# A minibinder at the sheet edge of a DUF3055 protein

The surface we are looking at is the exposed edge of a β-sheet, together with a largely hydrophobic patch on the sheet's face. It belongs to our target, a DUF3055 domain-containing protein from Paenibacillaceae, and a 94-residue minibinder covers it. The structures here are computed rather than measured, so take every effect on binding as a prediction.

Here is the target: MEHYDHLYDVSENANVRFLGFVSEGTRHDFGIVFTHKFYGKPLVICMQTGQSTLLSSEDAINPGYLKKIFRLNSESEAEALASFFQEHLPSLSLEENQY

And here is the starting binder: SRRVYIFDMNVKLSGNLDEEFLQLVLRILSAIARKLMAVGDKISAKEFSEFLKEVAKKLGLEFESEKEGKEYIYRLKDKNGNEMVIIVPEEQLN

A model of the two together, with the target as the first chain:
């Protein structure tokens, strides 16, 4: 019987932050996935829709962009999400220093 | 009113990581997010472990848990040798 160890040994590692945000009776749950393979940009996944994108620090605080990509219902919801991301996304925290 | 939760963990994936397994990974992450929102506060290590065990059972995955040093380690493995390892620092849990 042959052994095929090398066929299994793909390994991926990531830090995951779950963020929950309830605004105006609407729940938004995001998975934030960070790995060096994304060049310092987090992968942001909306858990309700499965939509995901790599967010630049500029896009992460842009309400118009957030409303579009995550299909938000109002500008006030988008403004709240932009503020929430500014506080809690790892890439914004990591940009204060060198790479 | 506005409610916020934050929960950090590390995830390691190994195996061939076929599309079917990656869809299970997304379902597990989604289930975790829903559980954390429903709890609203820091979830206990016991409750988190029991929750993951139930998720693994529902998805037909083998489940193991252990504490190694200051980290809780949860392993979810499919029948094809794919494995998701979730690593949670003890300070994230009560």
């Amino acid at each position: 019987m042959e052994h095929y160890d090398h066929l299994y040994d793909v390994s991926e590692n990531a830090n995951v932050r779950f963020l929950g945000f309830v605004s105006e009776g609407t729940r938004h749950d995001f998975g934030i996935v960070f790995t060096h393979k994304f060049y310092g940009k987090p992968l942001v996944i909306c858990m309700q829709t499965g939509q995901s994108t790599l967010l630049s620090s500029e896009d992460a605080i842009n309400p118009g962009y957030l409303k579009k990509i995550f299909r938000l219902n109002s500008e006030s919801e988008a403004e709240a999400l932009a503020s929430f991301f500014q506080e809690h996304l790892p890439s914004l925290s990591l940009e204060e220093n060198q790479y | 009113s506005r409610r916020v939760y934050i929960f950090d963990m590390n995830v390691k994936l190994s195996g061939n990581l076929d599309e079917e397994f990656l869809q299970l990974v997304l379902r597990i992450l989604s289930a975790i997010a829903r559980k954390l929102m429903a709890v609203g506060d820091k979830i206990s290590a016991k409750e988190f472990s029991e929750f993951l065990k139930e998720v693994a059972k529902k998805l037909g995955l083998e489940f193991e848990s252990e504490k190694e040093g200051k980290e809780y380690i949860y392993r979810l493995k499919d029948k094809n040798g794919n494995e998701m390892v979730i690593i949670v620092p003890e300070e994230q849990l009560n």

The binder's first strand and the loop after it form backbone hydrogen bonds along the target's edge, from V10 to V22. Its first helix lies across the patch, around target F18 and M47. Each variant is made from the running best, initially this starting design, and compared with it.

## The helix and the paired strand

We begin with S30L, at a binder helix serine that only grazes target M47. Predicted affinity is about the same. Leucine does rest against M47, and binder R2 settles against target A80, but the added contact brings no clear benefit.

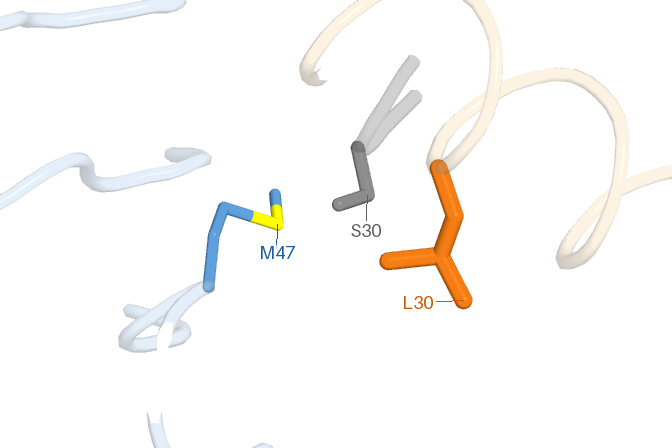
S30L beside target M47; in close-ups, the old side chain is gray, the new one orange and target residues blue. In every panel, a dashed line is a polar contact in that particular model; the text follows the consensus of the predictions, so the two can differ.

One turn earlier, L26R replaces a leucine with no lasting target contact. The variant scores level with the running best. Arginine just brushes target S52, so the position probably lies at the margin of the interface.

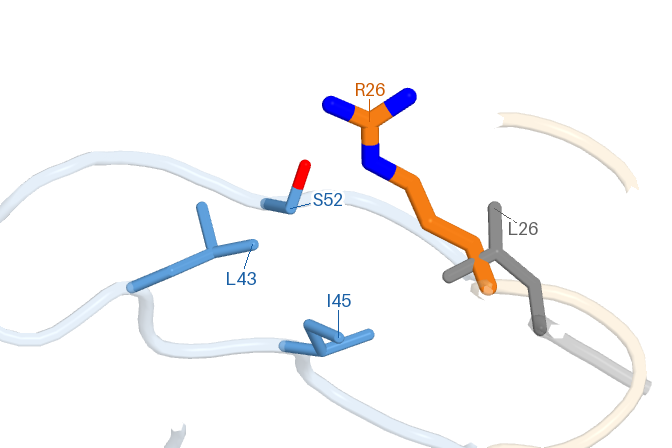
L26R with target L43, I45 and S52.

On the binder's strand, L13P changes a residue whose backbone hydrogen-bonds to that of target E12. Predicted binding hardly moves. The backbone bond remains in the model; proline has no amide hydrogen to donate, but its carbonyl can still accept one.

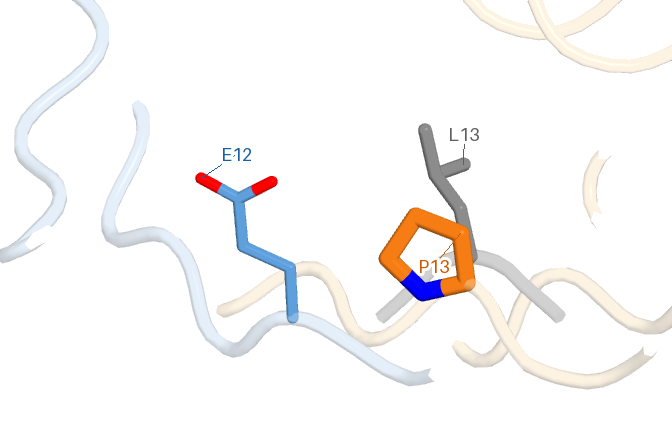
L13P opposite target E12.

Back on the helix, A33L enlarges an alanine lying against target F18 and M47. By the score, this is a tie. Leucine keeps both neighbors and also reaches target F30, which suggests that the extra bulk can be accommodated without being useful.

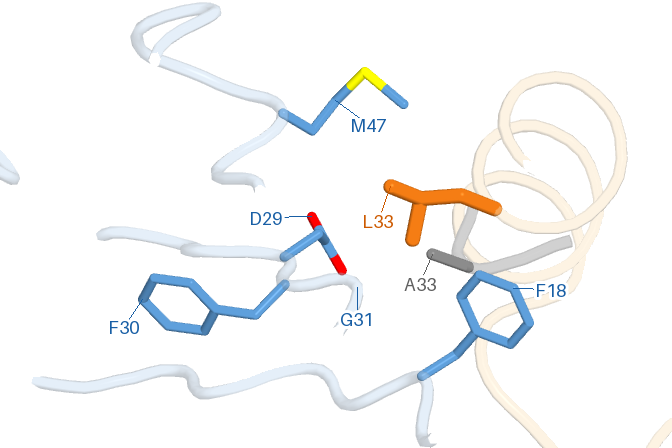
A33L among target F18, D29, F30, G31 and M47.

Now take two strand mutations together, M9Q and K12E. Binder M9 pairs with the backbone of target V16 and touches V16 and F18, while binder K12 leans on target N13. The variant is predicted to bind more weakly. The model cannot place it reliably, so we have no new contacts to read. A polar glutamine on hydrophobic ground is a plausible cause, but the two mutations are not separated.

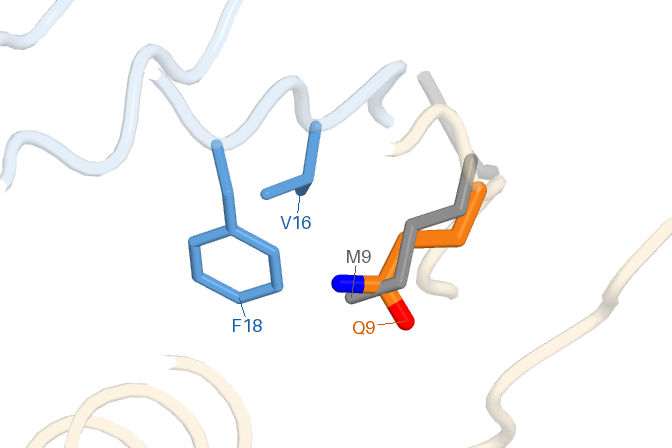
M9Q with target V16 and F18.

L29E puts a glutamate where a helix leucine meets target F18. Predicted affinity falls. Again the binder's placement is uncertain, and the likely cost is taking a charge out of water and setting it against a nonpolar surface.

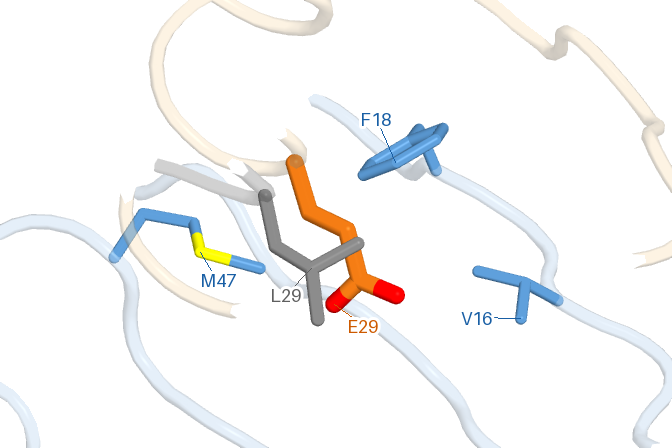
L29E with target V16, F18 and M47.

N10M replaces a strand asparagine that hydrogen-bonds to target N15. The result is a comparable predicted binder. Methionine loses that bond and only skims target A14 and N15, so the bond appears dispensable.

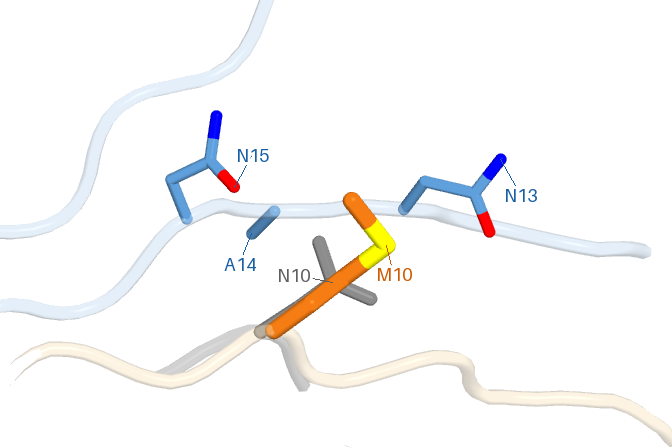
N10M alongside target N13, A14 and N15.

Next come R2K and A33G. Binder R2, at the start of the strand, lightly touches target F21, V22, S23 and A80, and binder A33 sits against F18 and M47. This variant scores above the starting design and becomes the running best, so both mutations are carried forward. Lysine now just grazes V22, and glycine has only faint contact with F18 and M47. The contacts don't explain the gain. Glycine may let the helix settle differently, but we cannot credit either mutation alone.

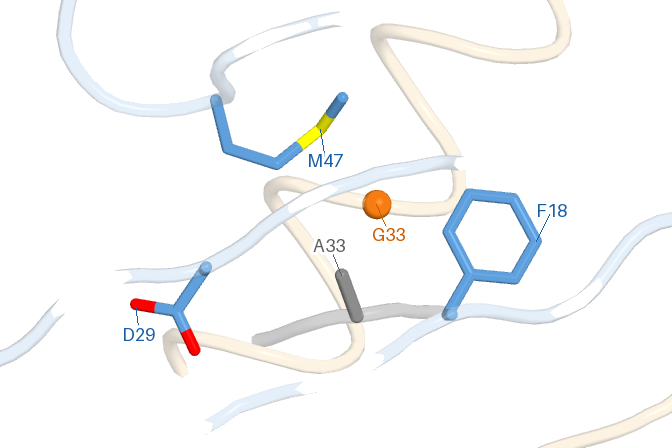
A33G with target F18, D29 and M47.

In this running best, binder L29 rests on target V16, and L29P turns it into proline. The variant is inferior by the score. Proline scarcely reaches target F18, binder N10 loses its bond to target N15, and binder L17 leaves target E12. Proline probably both distorts the helix and removes useful hydrophobic bulk.

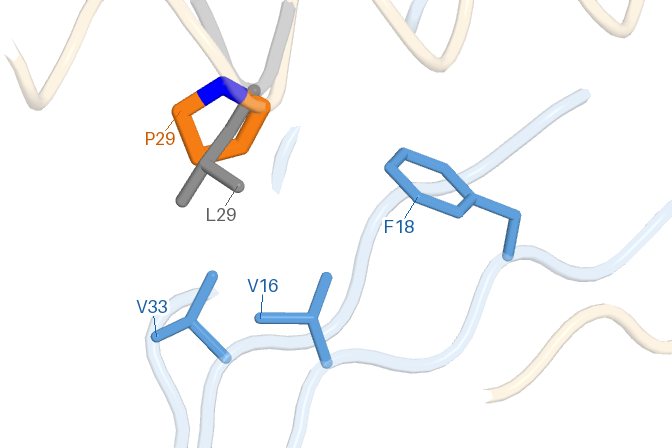
L29P with target V16, F18 and V33.

## The loops and the interface beside them

Q92M changes a loop residue near the binder's C-terminus that has no steady partner on the target. Predicted affinity is essentially unchanged. Methionine finds no partner either, as we might expect away from the interface.

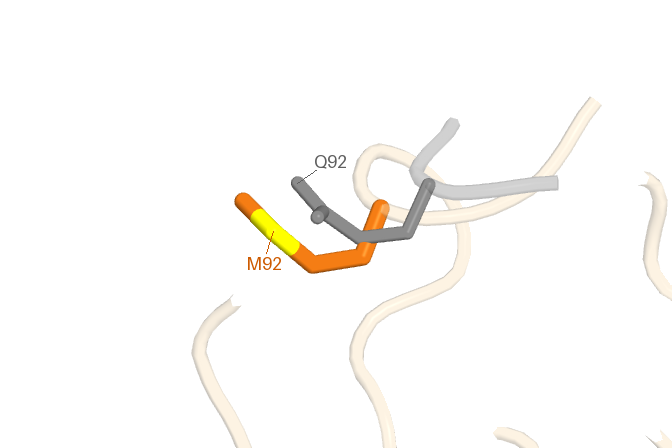
Q92M, with no target residue near enough to draw.

Consider N16L with G33W. Binder N16, in a loop, brushes target D5 and D9, while binder G33 lightly meets target F18 and M47. This is a far poorer predicted binder, and it has no dependable bound arrangement. Tryptophan may be too large for the space between helix and sheet, even though leucine fits there in the starting design. N16L could also contribute.

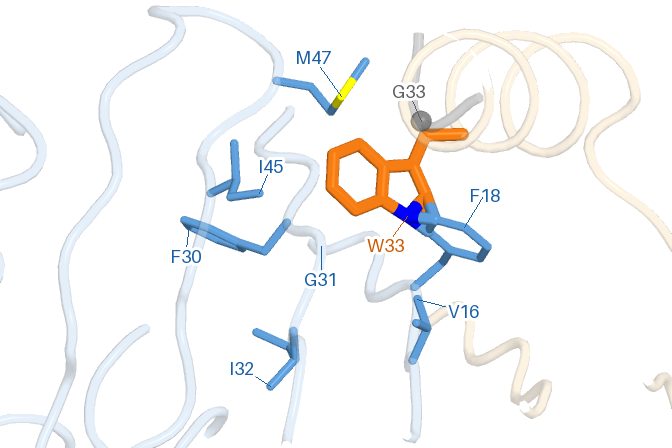
G33W among target V16, F18, F30, I45 and M47.

Y5F and N10D both alter the strand. Binder Y5 pairs with the backbone of target G20, and binder N10 now hydrogen-bonds to target N13, N15 and the backbone of A14. The pair scores about even with the running best. Phenylalanine retains the backbone pairing, while aspartate keeps only the bond to N15. Neither the tyrosine hydroxyl nor the lost bonds seem essential.

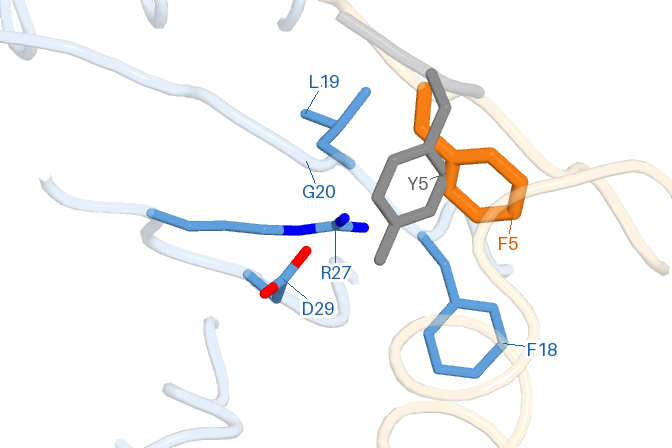
Y5F with target F18, L19, G20, R27 and D29.

S1T and L13I bracket the strand, where binder S1 grazes target V22 and binder L13 pairs with target E12. We see no real change in predicted affinity. Threonine lies against target F21, and isoleucine adds side-chain contact to its backbone bond with E12. Binder K2 pairs with target V22 and binder S14 meets target S11, but binder L17 loses E12. The gains and the loss may offset each other.

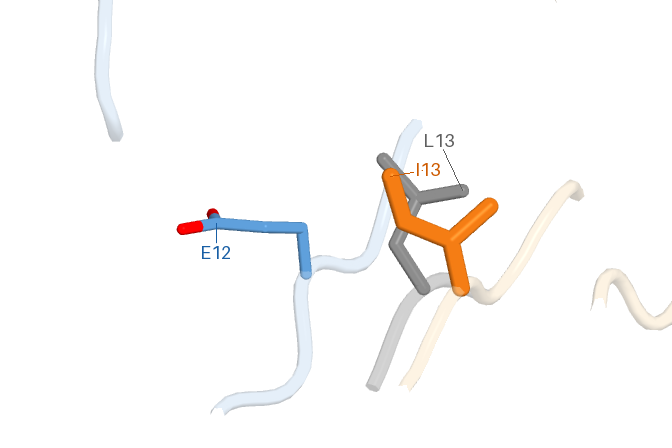
L13I opposite target E12.

G15H gives a side chain to a loop glycine whose backbone bonds to target V10. The variant is predicted to bind about as tightly. Histidine keeps the bond and leans on V10, binder Y5 reaches target R27, and binder L17 again loses target E12. This spot apparently does not require glycine.

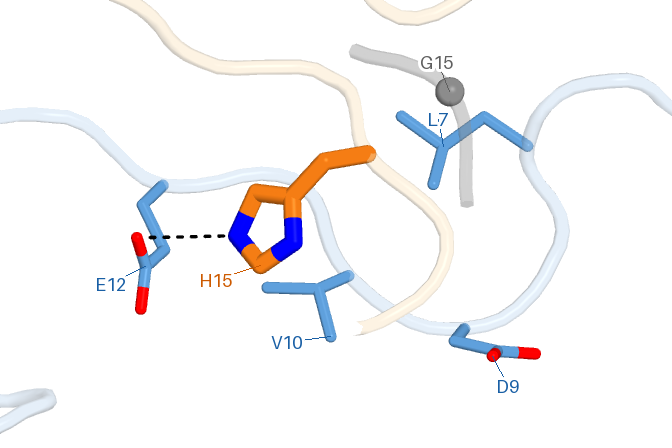
G15H near target L7, D9, V10 and E12.

## The sheet face around F18 and M47

We return to S30L, now with K2 and G33 in the binder and the serine lightly touching target I45 and M47. Predicted affinity rises, and L30 joins the running best. Leucine nestles against target M47 and G50. Binder R34 gains a hydrogen bond to the backbone of M47, binder M37 also meets M47, and binder I6 contacts target H88. The same mutation is neutral in the starting design, so context matters. Perhaps glycine at 33 lets the helix sit where leucine can be useful.

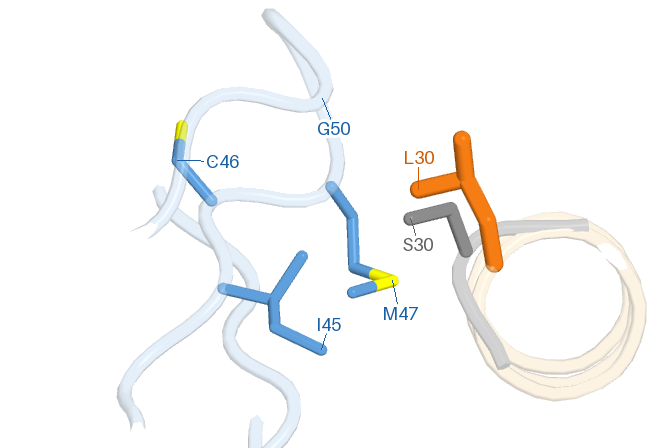
S30L with target I45, C46, M47 and G50.

D41Y changes an aspartate in the loop after the helix, which makes no consistent target contact. The variant is predicted to bind more tightly, and Y41 is carried forward. Tyrosine lies over target F18, L19 and G20, and hydrogen-bonds to target D29 and the backbone of L19 and G20. Binder L29 also gains target I45, while binder Y5 gives up L19 and its bond to D29, and binder I6 leaves target H88. Tyrosine likely suits this site because it offers both a ring for the nonpolar surface and a hydroxyl for nearby polar groups.

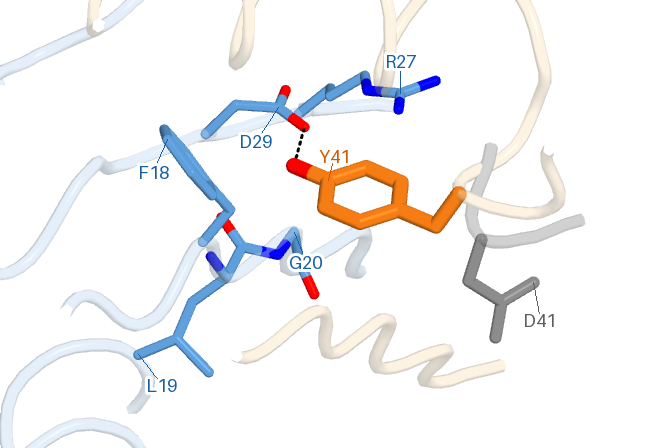
D41Y with target F18, L19, G20, R27 and D29.

Y5H replaces a strand tyrosine that now rests on target G20 and pairs with its backbone. The score cannot really separate it from the running best. Histidine keeps only the pairing; binder M37 gains contact and a hydrogen bond with target R27, and binder R3 loses its backbone bond to target V22. As with phenylalanine, the backbone seems to matter more here than the kind of ring.

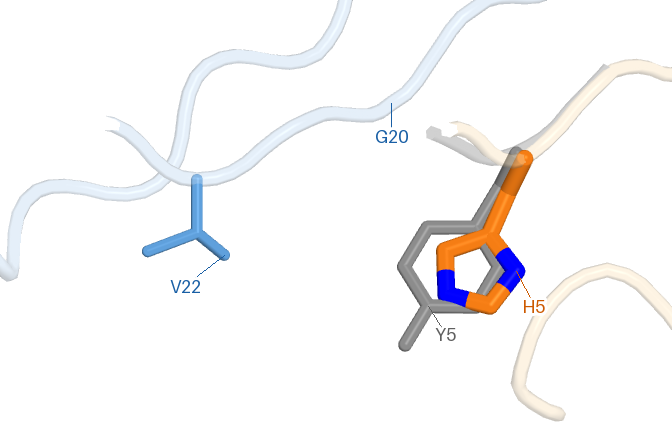
Y5H beside target G20 and V22.

L29R puts arginine in place of the helix leucine, which now touches target V16 and I45. It scores below the running best. Arginine trades those neighbors for target V33. Since both charges lower predicted affinity here, the position probably needs a hydrophobic side chain.

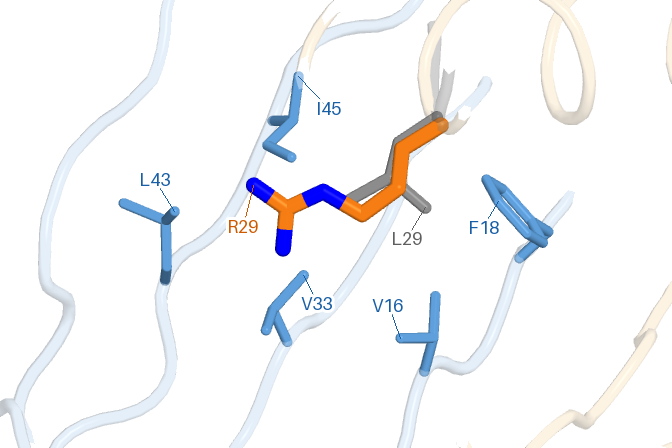
L29R among target V16, F18, V33, L43 and I45.

M9I changes the strand methionine that pairs with target V16 and covers V16 and F18. Predicted affinity holds steady. Isoleucine preserves all of these contacts, suggesting that hydrophobic character matters more than exact shape.

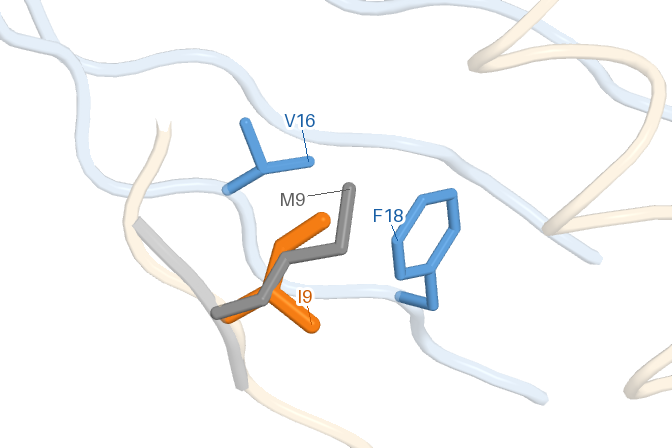
M9I with target V16 and F18.

## The whole interface

The overall best carries R2K, S30L, A33G and D41Y. It scores far above the start, and its interface is modeled with confidence.

Its sequence is: SKRVYIFDMNVKLSGNLDEEFLQLVLRILLAIGRKLMAVGYKISAKEFSEFLKEVAKKLGLEFESEKEGKEYIYRLKDKNGNEMVIIVPEEQLN

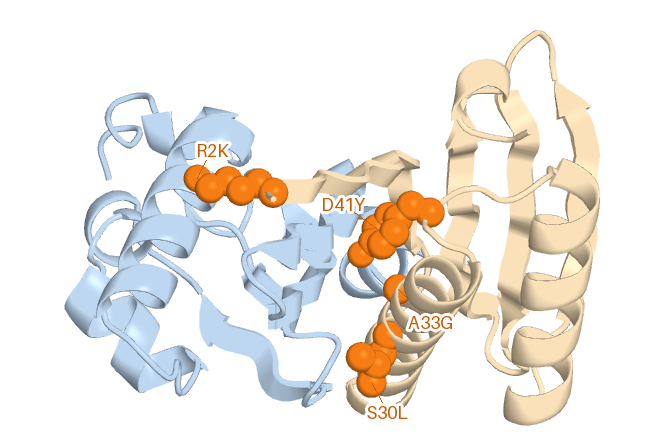
The final complex, with the target pale blue, the binder pale orange and side chains that differ from the start as orange spheres.

So what does this target want? The predictions favor a binder strand paired along the target's edge, with hydrophobic side chains at binder positions 7, 9 and 11 covering target V16 and F18. Methionine or isoleucine serves at 9. Binder D8 forms a salt bridge with target R17, though no variant tests it, and binder positions 5, 10, 13 and 15 tolerate the substitutions tried.

On the binder's helix, the predictions favor leucine at 29 against target V16 and I45, and leucine at 30 against target M47, the latter when glycine at 33 and lysine at 2 accompany it. In the following loop, they favor tyrosine at 41, linking target F18, the strand backbone and D29. They argue against a charge or proline at binder position 29 and, less certainly because these mutations come in pairs, against a polar residue at 9 or tryptophan at 33.